A lone cysteine sits amid the glutamates, asparagines and glutamines of this site on a bacterial glyoxalase. It lies near the end of a helix, with a loop and another helix close by.

Target sequence: MIAGLHHVQITIPTGTEEEAINFYCNCLQLSLEPRPDSLADRGGFWLNAGDRNIHVGVEDGINRHASKAHVAYRVFNLETCRKQLESQQVETLAGVSIPGVKRLECRDPFGNRVELVEDPRMG

The starting design is a 69-residue minibinder that lays two helices across this surface.

Starting sequence: QSRRSRRRARRRQRRVRRAIKRNKRQRPRARAEYNRKLASGEGSPDELLAEYSRELKEINKAAKEVVLQ

Here is the predicted structure of the unmutated complex.
Amino acid sequence: MIAGLHHVQITIPTGTEEEAINFYCNCLQLSLEPRPDSLADRGGFWLNAGDRNIHVGVEDGINRHASKAHVAYRVFNLETCRKQLESQQVETLAGVSIPGVKRLECRDPFGNRVELVEDPRMG
Amino acid sequence: QSRRSRRRARRRQRRVRRAIKRNKRQRPRARAEYNRKLASGEGSPDELLAEYSRELKEINKAAKEVVLQ
């Protein structure tokens, strides 16, 4: 009886929180989200991605560049996102074409695959 | 895990929550100003994007420094 996604978790290497915040908040323009006090002393942080949160955890020993696993984010305007990412020196790729879907891909600094999908119903 | 240690942890978390709340207020204002200038032609699109990107980085840096203390 699943009602939908509640949140998504991604991971980053130990000690890389600053670089991760720089990417996700400056380049992707996600906002920081407070965590409960019970998690305050753990590595990582939370982000808001619109209607759902992203939990950023710490995990070492992962070959992220080899993984197909990723998060796809809904965006208002894909071309605006592409220009913003490229102005921040983030390489973008068109990815495999999916009929009726405007999308692009990039990687965070640690190799996590990031997909951006334009959702015209948001707009 | 003394009472003194717990009080310091609670104060830190209040600072973190306040910093994030400020960040959430400041970011939409910066974006709205960028959009307003772009629509009114108050600079080239590239210059306005660079100005907005720099301001966003400063707004996020302030919150980041508190979060990562």

None of these binders has been made or tested, so every structure and binding effect here is a prediction. Each step makes one or more substitutions in the template, meaning the best design so far.

## Step 1: R27->S + L56->I

Binder R27 hydrogen-bonds to the backbone of target Q29 and rests against S31, while binder L56 leans on Q29. The variant is predicted to bind far worse. Serine makes no steady contact, and isoleucine only grazes target C25, N26 and Q29. Either loss could be responsible.

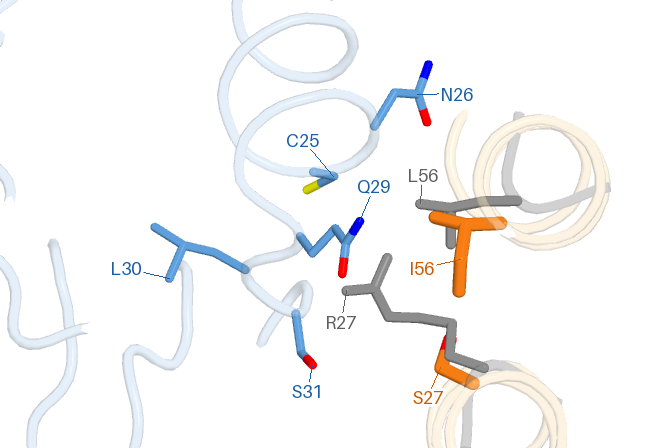
R27->S + L56->I near target C25, N26, Q29 and S31, with old side chains gray, new ones orange and target residues blue. The close-ups each come from a single predicted structure, whose polar contacts are dashed; a bond that most other predictions lack is treated as absent in the text.

## Step 2: K57->A

Binder K57 lies against target N26 and hydrogen-bonds to Q88. Predicted binding is about the same with alanine, and the template stays. A57 hardly reaches N26 and cannot bond to Q88, suggesting that the lysine's contacts add little.

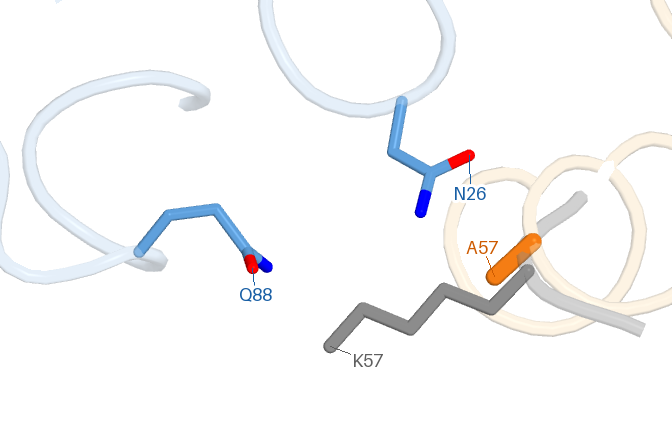
K57->A beside target N26 and Q88.

## Step 3: R17->V + D46->Y

Binder R17 touches target P34 and forms a salt bridge with D37, whereas binder D46 has no steady partner. This pair is predicted to bind worse. Valine just brushes P34, tyrosine finds no lasting contact, and binder Q13 loses target A40. Poorer coverage of the proline may matter, though neither substitution is tried alone.

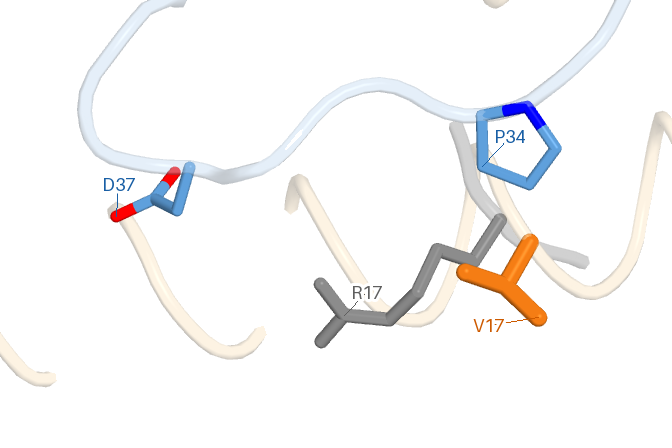
R17->V beside target P34 and D37.

## Step 4: I20->V

Binder I20 nestles against L32, E33 and P34 in the target's loop. With only one carbon removed, the design is predicted to bind far worse. Valine keeps L32 and P34 but misses E33, and binder Q13 leaves target A40. Isoleucine's extra reach probably helps seat the first helix.

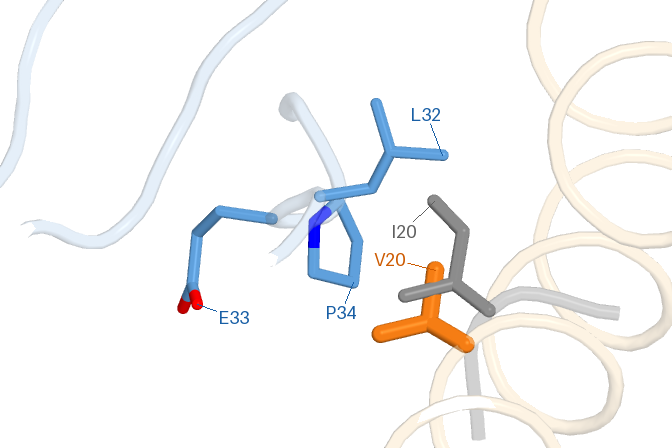
I20->V against target L32, E33 and P34.

## Step 5: R27->M

Binder R27, which bonds to the backbone of target Q29 and touches S31, now changes alone. The methionine version is predicted to bind worse. It lies against Q29 and S31, and binder N23 and K24 gain contacts with target L32 and E33, respectively. These apparently cannot replace arginine's hydrogen bond, which a methionine side chain cannot donate.

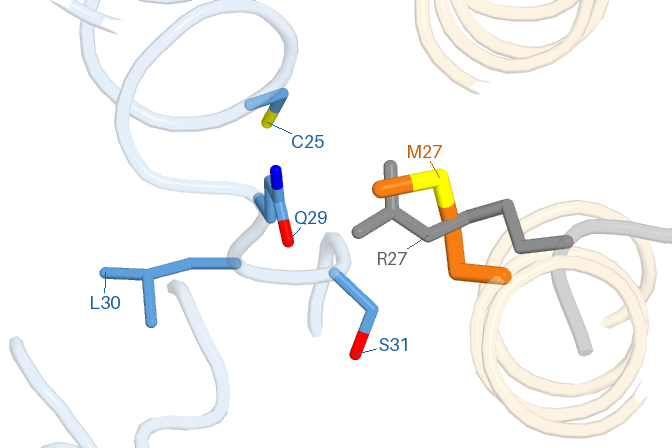
R27->M near target Q29, L30 and S31.

## Step 6: L56->P + L68->I

Binder L56 rests on target Q29, and binder L68 covers target E17, E18 and I21. The result is predicted to bind far worse, and it cannot be placed reliably on the target. Proline may disrupt the second helix and isoleucine may fit poorly, but their effects cannot be separated.

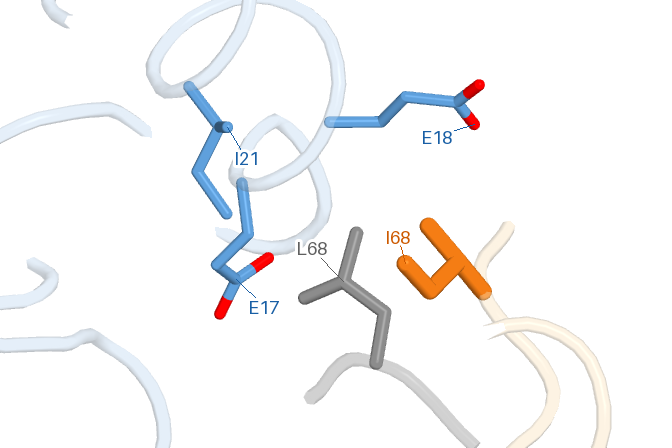
L68->I near target E17, E18 and I21, with the variant laid onto the earlier design's pose.

## Step 7: L68->T

Threonine replaces the binder leucine that sits on target E17, E18 and I21. On its own, this substitution yields a design predicted to bind far worse, with no dependable bound arrangement. A shorter, more polar side chain plausibly leaves that patch poorly covered.

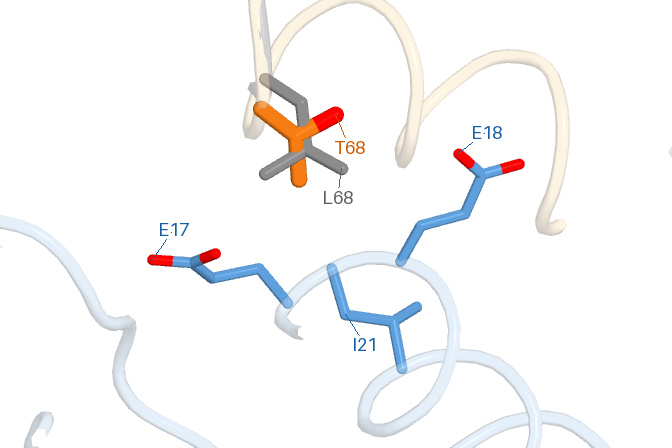
L68->T near target E17, E18 and I21.

## Step 8: D46->E

Binder D46, which has no steady hold on the target, grows by one carbon. Predicted binding is essentially unchanged, and the template keeps its aspartate. Glutamate carries the same charge and also stays clear of the target, which likely explains the result.

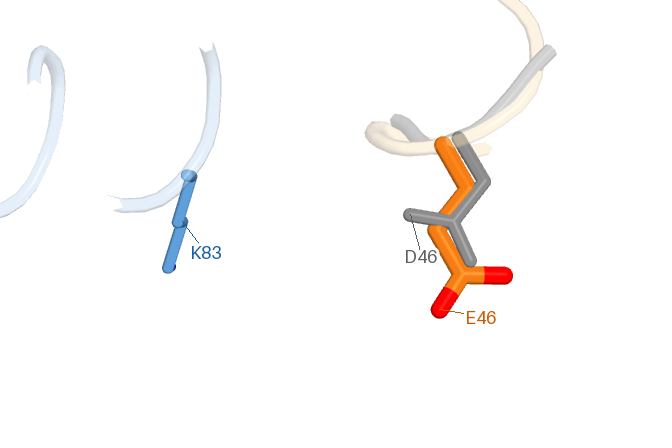
D46->E with target K83.

## Step 9: R17->E + Y52->F

Binder R17 meets target P34 and pairs with D37, while binder Y52 hydrogen-bonds to target Q29. The double variant is predicted to bind better and becomes the template.

The new glutamate still rests on P34, and phenylalanine skims target Q29 and Q84. Binder L49 gains contact with Q84, while binder Q13 loses target A40. These contacts do not clearly explain the gain, and neither substitution can take sole credit. The old salt bridge and tyrosine hydrogen bond do appear dispensable.

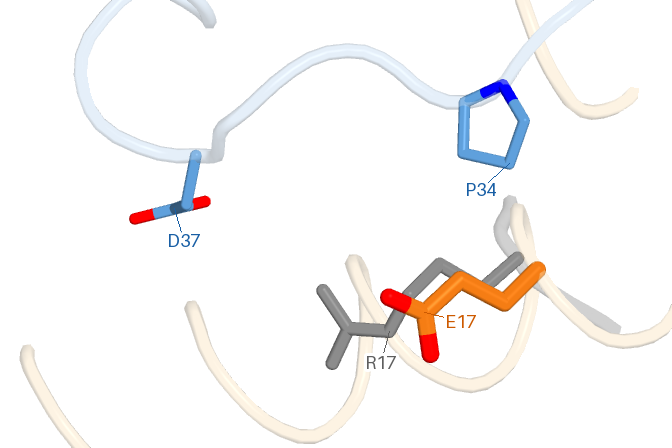
R17->E beside target P34 and D37.

## Step 10: S53->N

In the new template, binder S53 only grazes target Q88. With asparagine the design is predicted to bind better, so the substitution is carried forward. N53 hydrogen-bonds to target Q84 and S87, although binder L49 gives up its contact with Q84. The longer amide side chain seems well matched to this polar helix face.

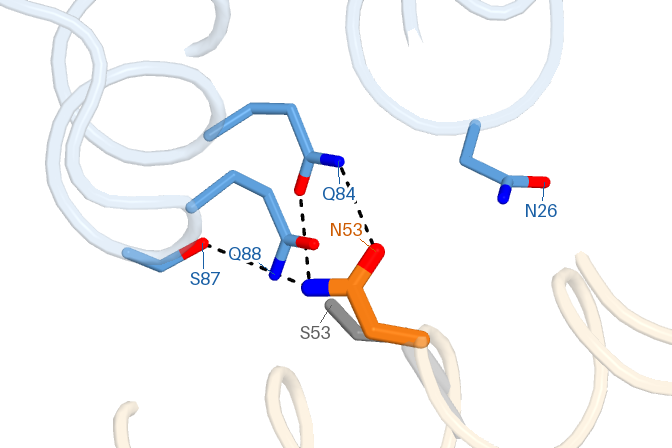
S53->N among target N26, Q84, S87 and Q88.

## Step 11: S44->T

Binder S44 lies in the loop between the helices, without steady target contact. The prediction hardly moves, and the template stands. Threonine makes no lasting contact either, so its extra methyl group presumably has nothing to work with.

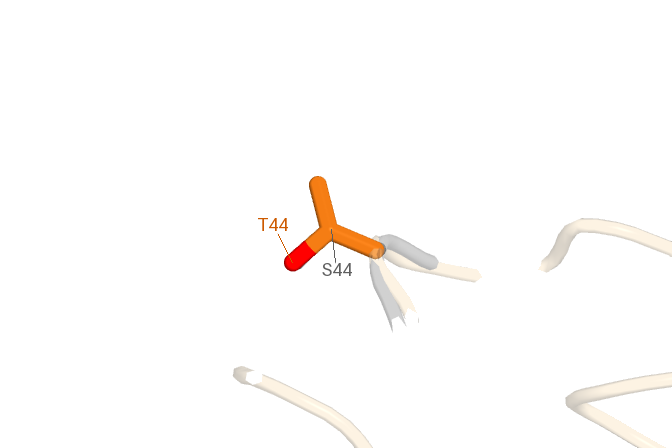
S44->T, with no target residue close enough to draw.

## Step 12: N35->E + K57->A

Binder N35, on the first helix, has no steady partner, while binder K57 touches target N26 and bonds to Q88. This variant is predicted to bind about as well as the template and is not adopted. Glutamate stays off the target and alanine just brushes N26, consistent with step 2.

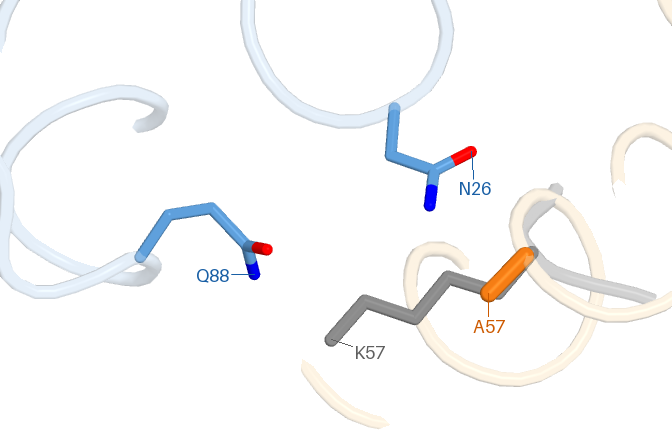
K57->A near target N26 and Q88.

## Step 13: K37->R + K57->A

Binder K57, the partner of target N26 and Q88, now changes with binder K37, a first-helix residue outside the interface. Predicted binding stays level, and neither substitution is kept. Arginine finds no steady contact and alanine only skims N26. Once more the bond to Q88 looks optional.

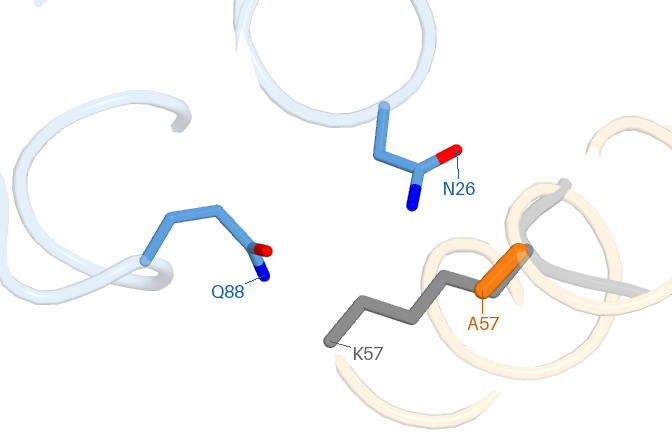
K57->A with target N26 and Q88.

## Step 14: Q13->Y

Binder Q13 rests against target D37 in the current template. Tyrosine makes no appreciable difference to predicted binding, so glutamine stays. The ring reaches target P34, R35 and D37, but binder E17 loses P34. One contact may simply be traded for another.

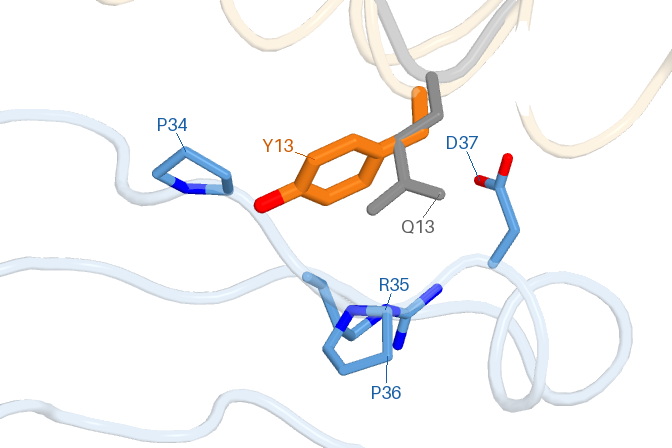
Q13->Y along target P34, R35, P36 and D37.

## Step 15: N60->I

Binder N60 sits on the site's cysteine, target C25, and hydrogen-bonds to its backbone and to N26. The isoleucine variant is predicted to bind far worse. It touches target I21, C25 and L32, but its side chain cannot form hydrogen bonds. Binder L56 and K57 both lose target N26, and K57 also loses Q88, although binder R27 gains contact with Q29. Asparagine's polar bonds probably hold this stretch of helix in register.

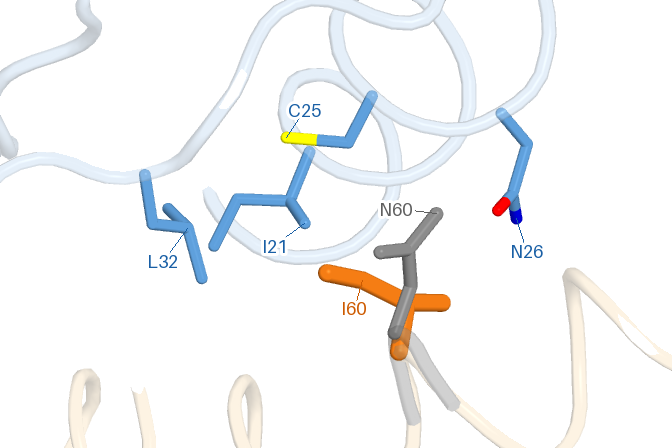
N60->I among target I21, C25, N26 and L32.

## Step 16: R31->Q + K64->A

Binder R31 hydrogen-bonds to target Q29. Binder K64 lies across target E18 and I21, forming a salt bridge with E18 and a hydrogen bond with N22. Together the substitutions give a design predicted to bind worse. Glutamine scarcely reaches Q29, and alanine retains only I21. Lost polar contacts are the likely cause, though each position's share is unknown.

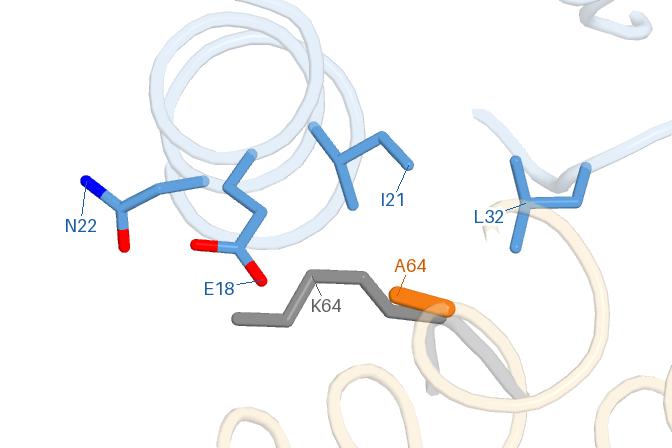
K64->A near target E18, I21 and N22.

## Step 17: V67->L + L68->R

Binder V67 lightly touches target L32, and its neighbor L68 covers target E17, E18 and I21. The pair is predicted to bind far worse, leaving no trustworthy placement to inspect. Arginine might seem suited to the nearby glutamates, but it may sacrifice leucine's fit against I21. The change at 67 could also contribute.

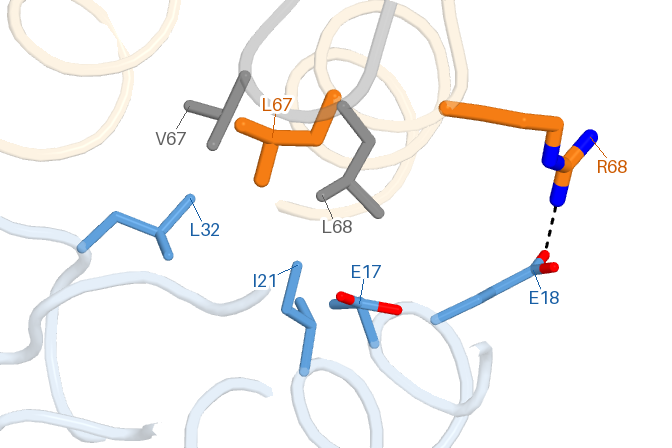
V67->L + L68->R near target E17, E18, I21 and L32.

## Step 18: L68->F

An aromatic ring replaces binder L68 over target E17, E18 and I21. Although the position stays hydrophobic, the design is predicted to bind far worse. Phenylalanine touches target E17, I21 and F45 but loses E18, and the hydrogen bonds from binder K57 and K64 to target Q88 and N22 disappear. Taken with the other replacements here, this suggests that shape matters as well as hydrophobicity.

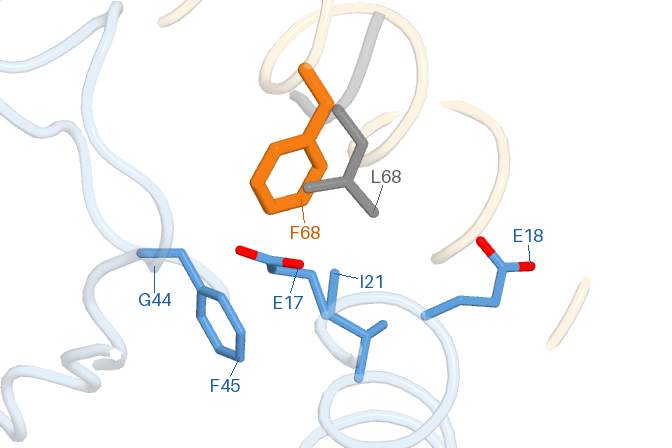
L68->F among target E17, E18, I21 and F45.

## Step 19: Q13->Y + N53->Q

Binder Q13 contacts target D37, while binder N53 bonds to target Q84 and S87. This combination is predicted to bind worse and is set aside. Tyrosine again spans P34, R35 and D37 as binder E17 loses P34. Glutamine keeps the S87 bond and leans on Q88 but misses Q84, and binder K57 loses its bond to Q88. Since Q13->Y alone is neutral, the longer amide at 53 is the likelier cause.

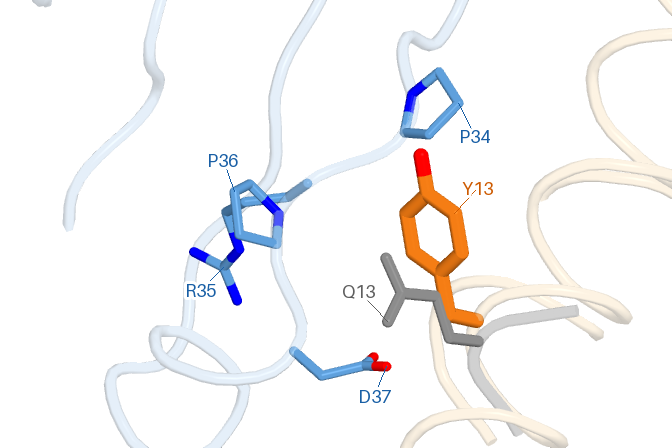
Q13->Y beside target P34, R35, P36 and D37.

## What this target wants

The best design carries R17->E + Y52->F + S53->N. It is predicted to bind better than the start, with a confidently modelled interface.

Final sequence: QSRRSRRRARRRQRRVERAIKRNKRQRPRARAEYNRKLASGEGSPDELLAEFNRELKEINKAAKEVVLQ

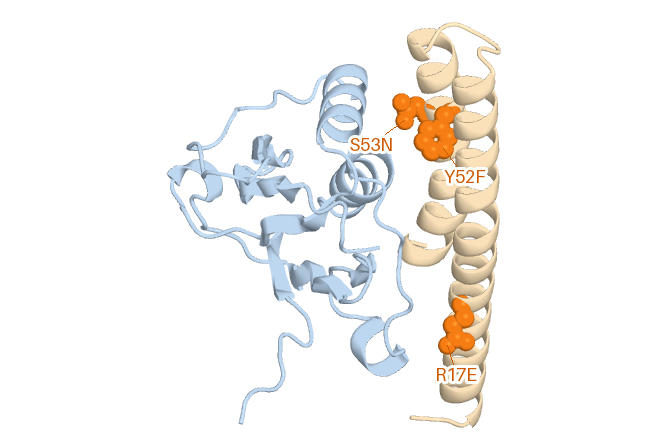
The final complex, with the target pale blue, the binder pale orange and the side chains changed by R17->E + Y52->F + S53->N as orange spheres.

The predictions favor closely fitted aliphatic side chains at two binder positions: isoleucine at 20, against target L32, E33 and P34, and leucine at 68, over target E17, E18 and I21. They also favor side chains that hydrogen-bond to the target's backbone, with binder N60 at C25 and binder R27 at Q29 and L30. Asparagine at 53 adds bonds to target Q84 and S87.

Evidence from paired substitutions is less direct, but it supports keeping binder R31, L56 and K64, along with the combination of binder E17 and F52. Binder positions 13, 35, 37, 44, 46 and 57 each tolerate at least one replacement, without predicted gain.

The predictions argue against shortening binder I20, reshaping L68, or exchanging the hydrogen bonds of R27 and N60 for hydrophobic contact, and proline within the second helix is probably best avoided too. On this largely polar surface, they favor side chains with the length and chemistry to meet a specific partner.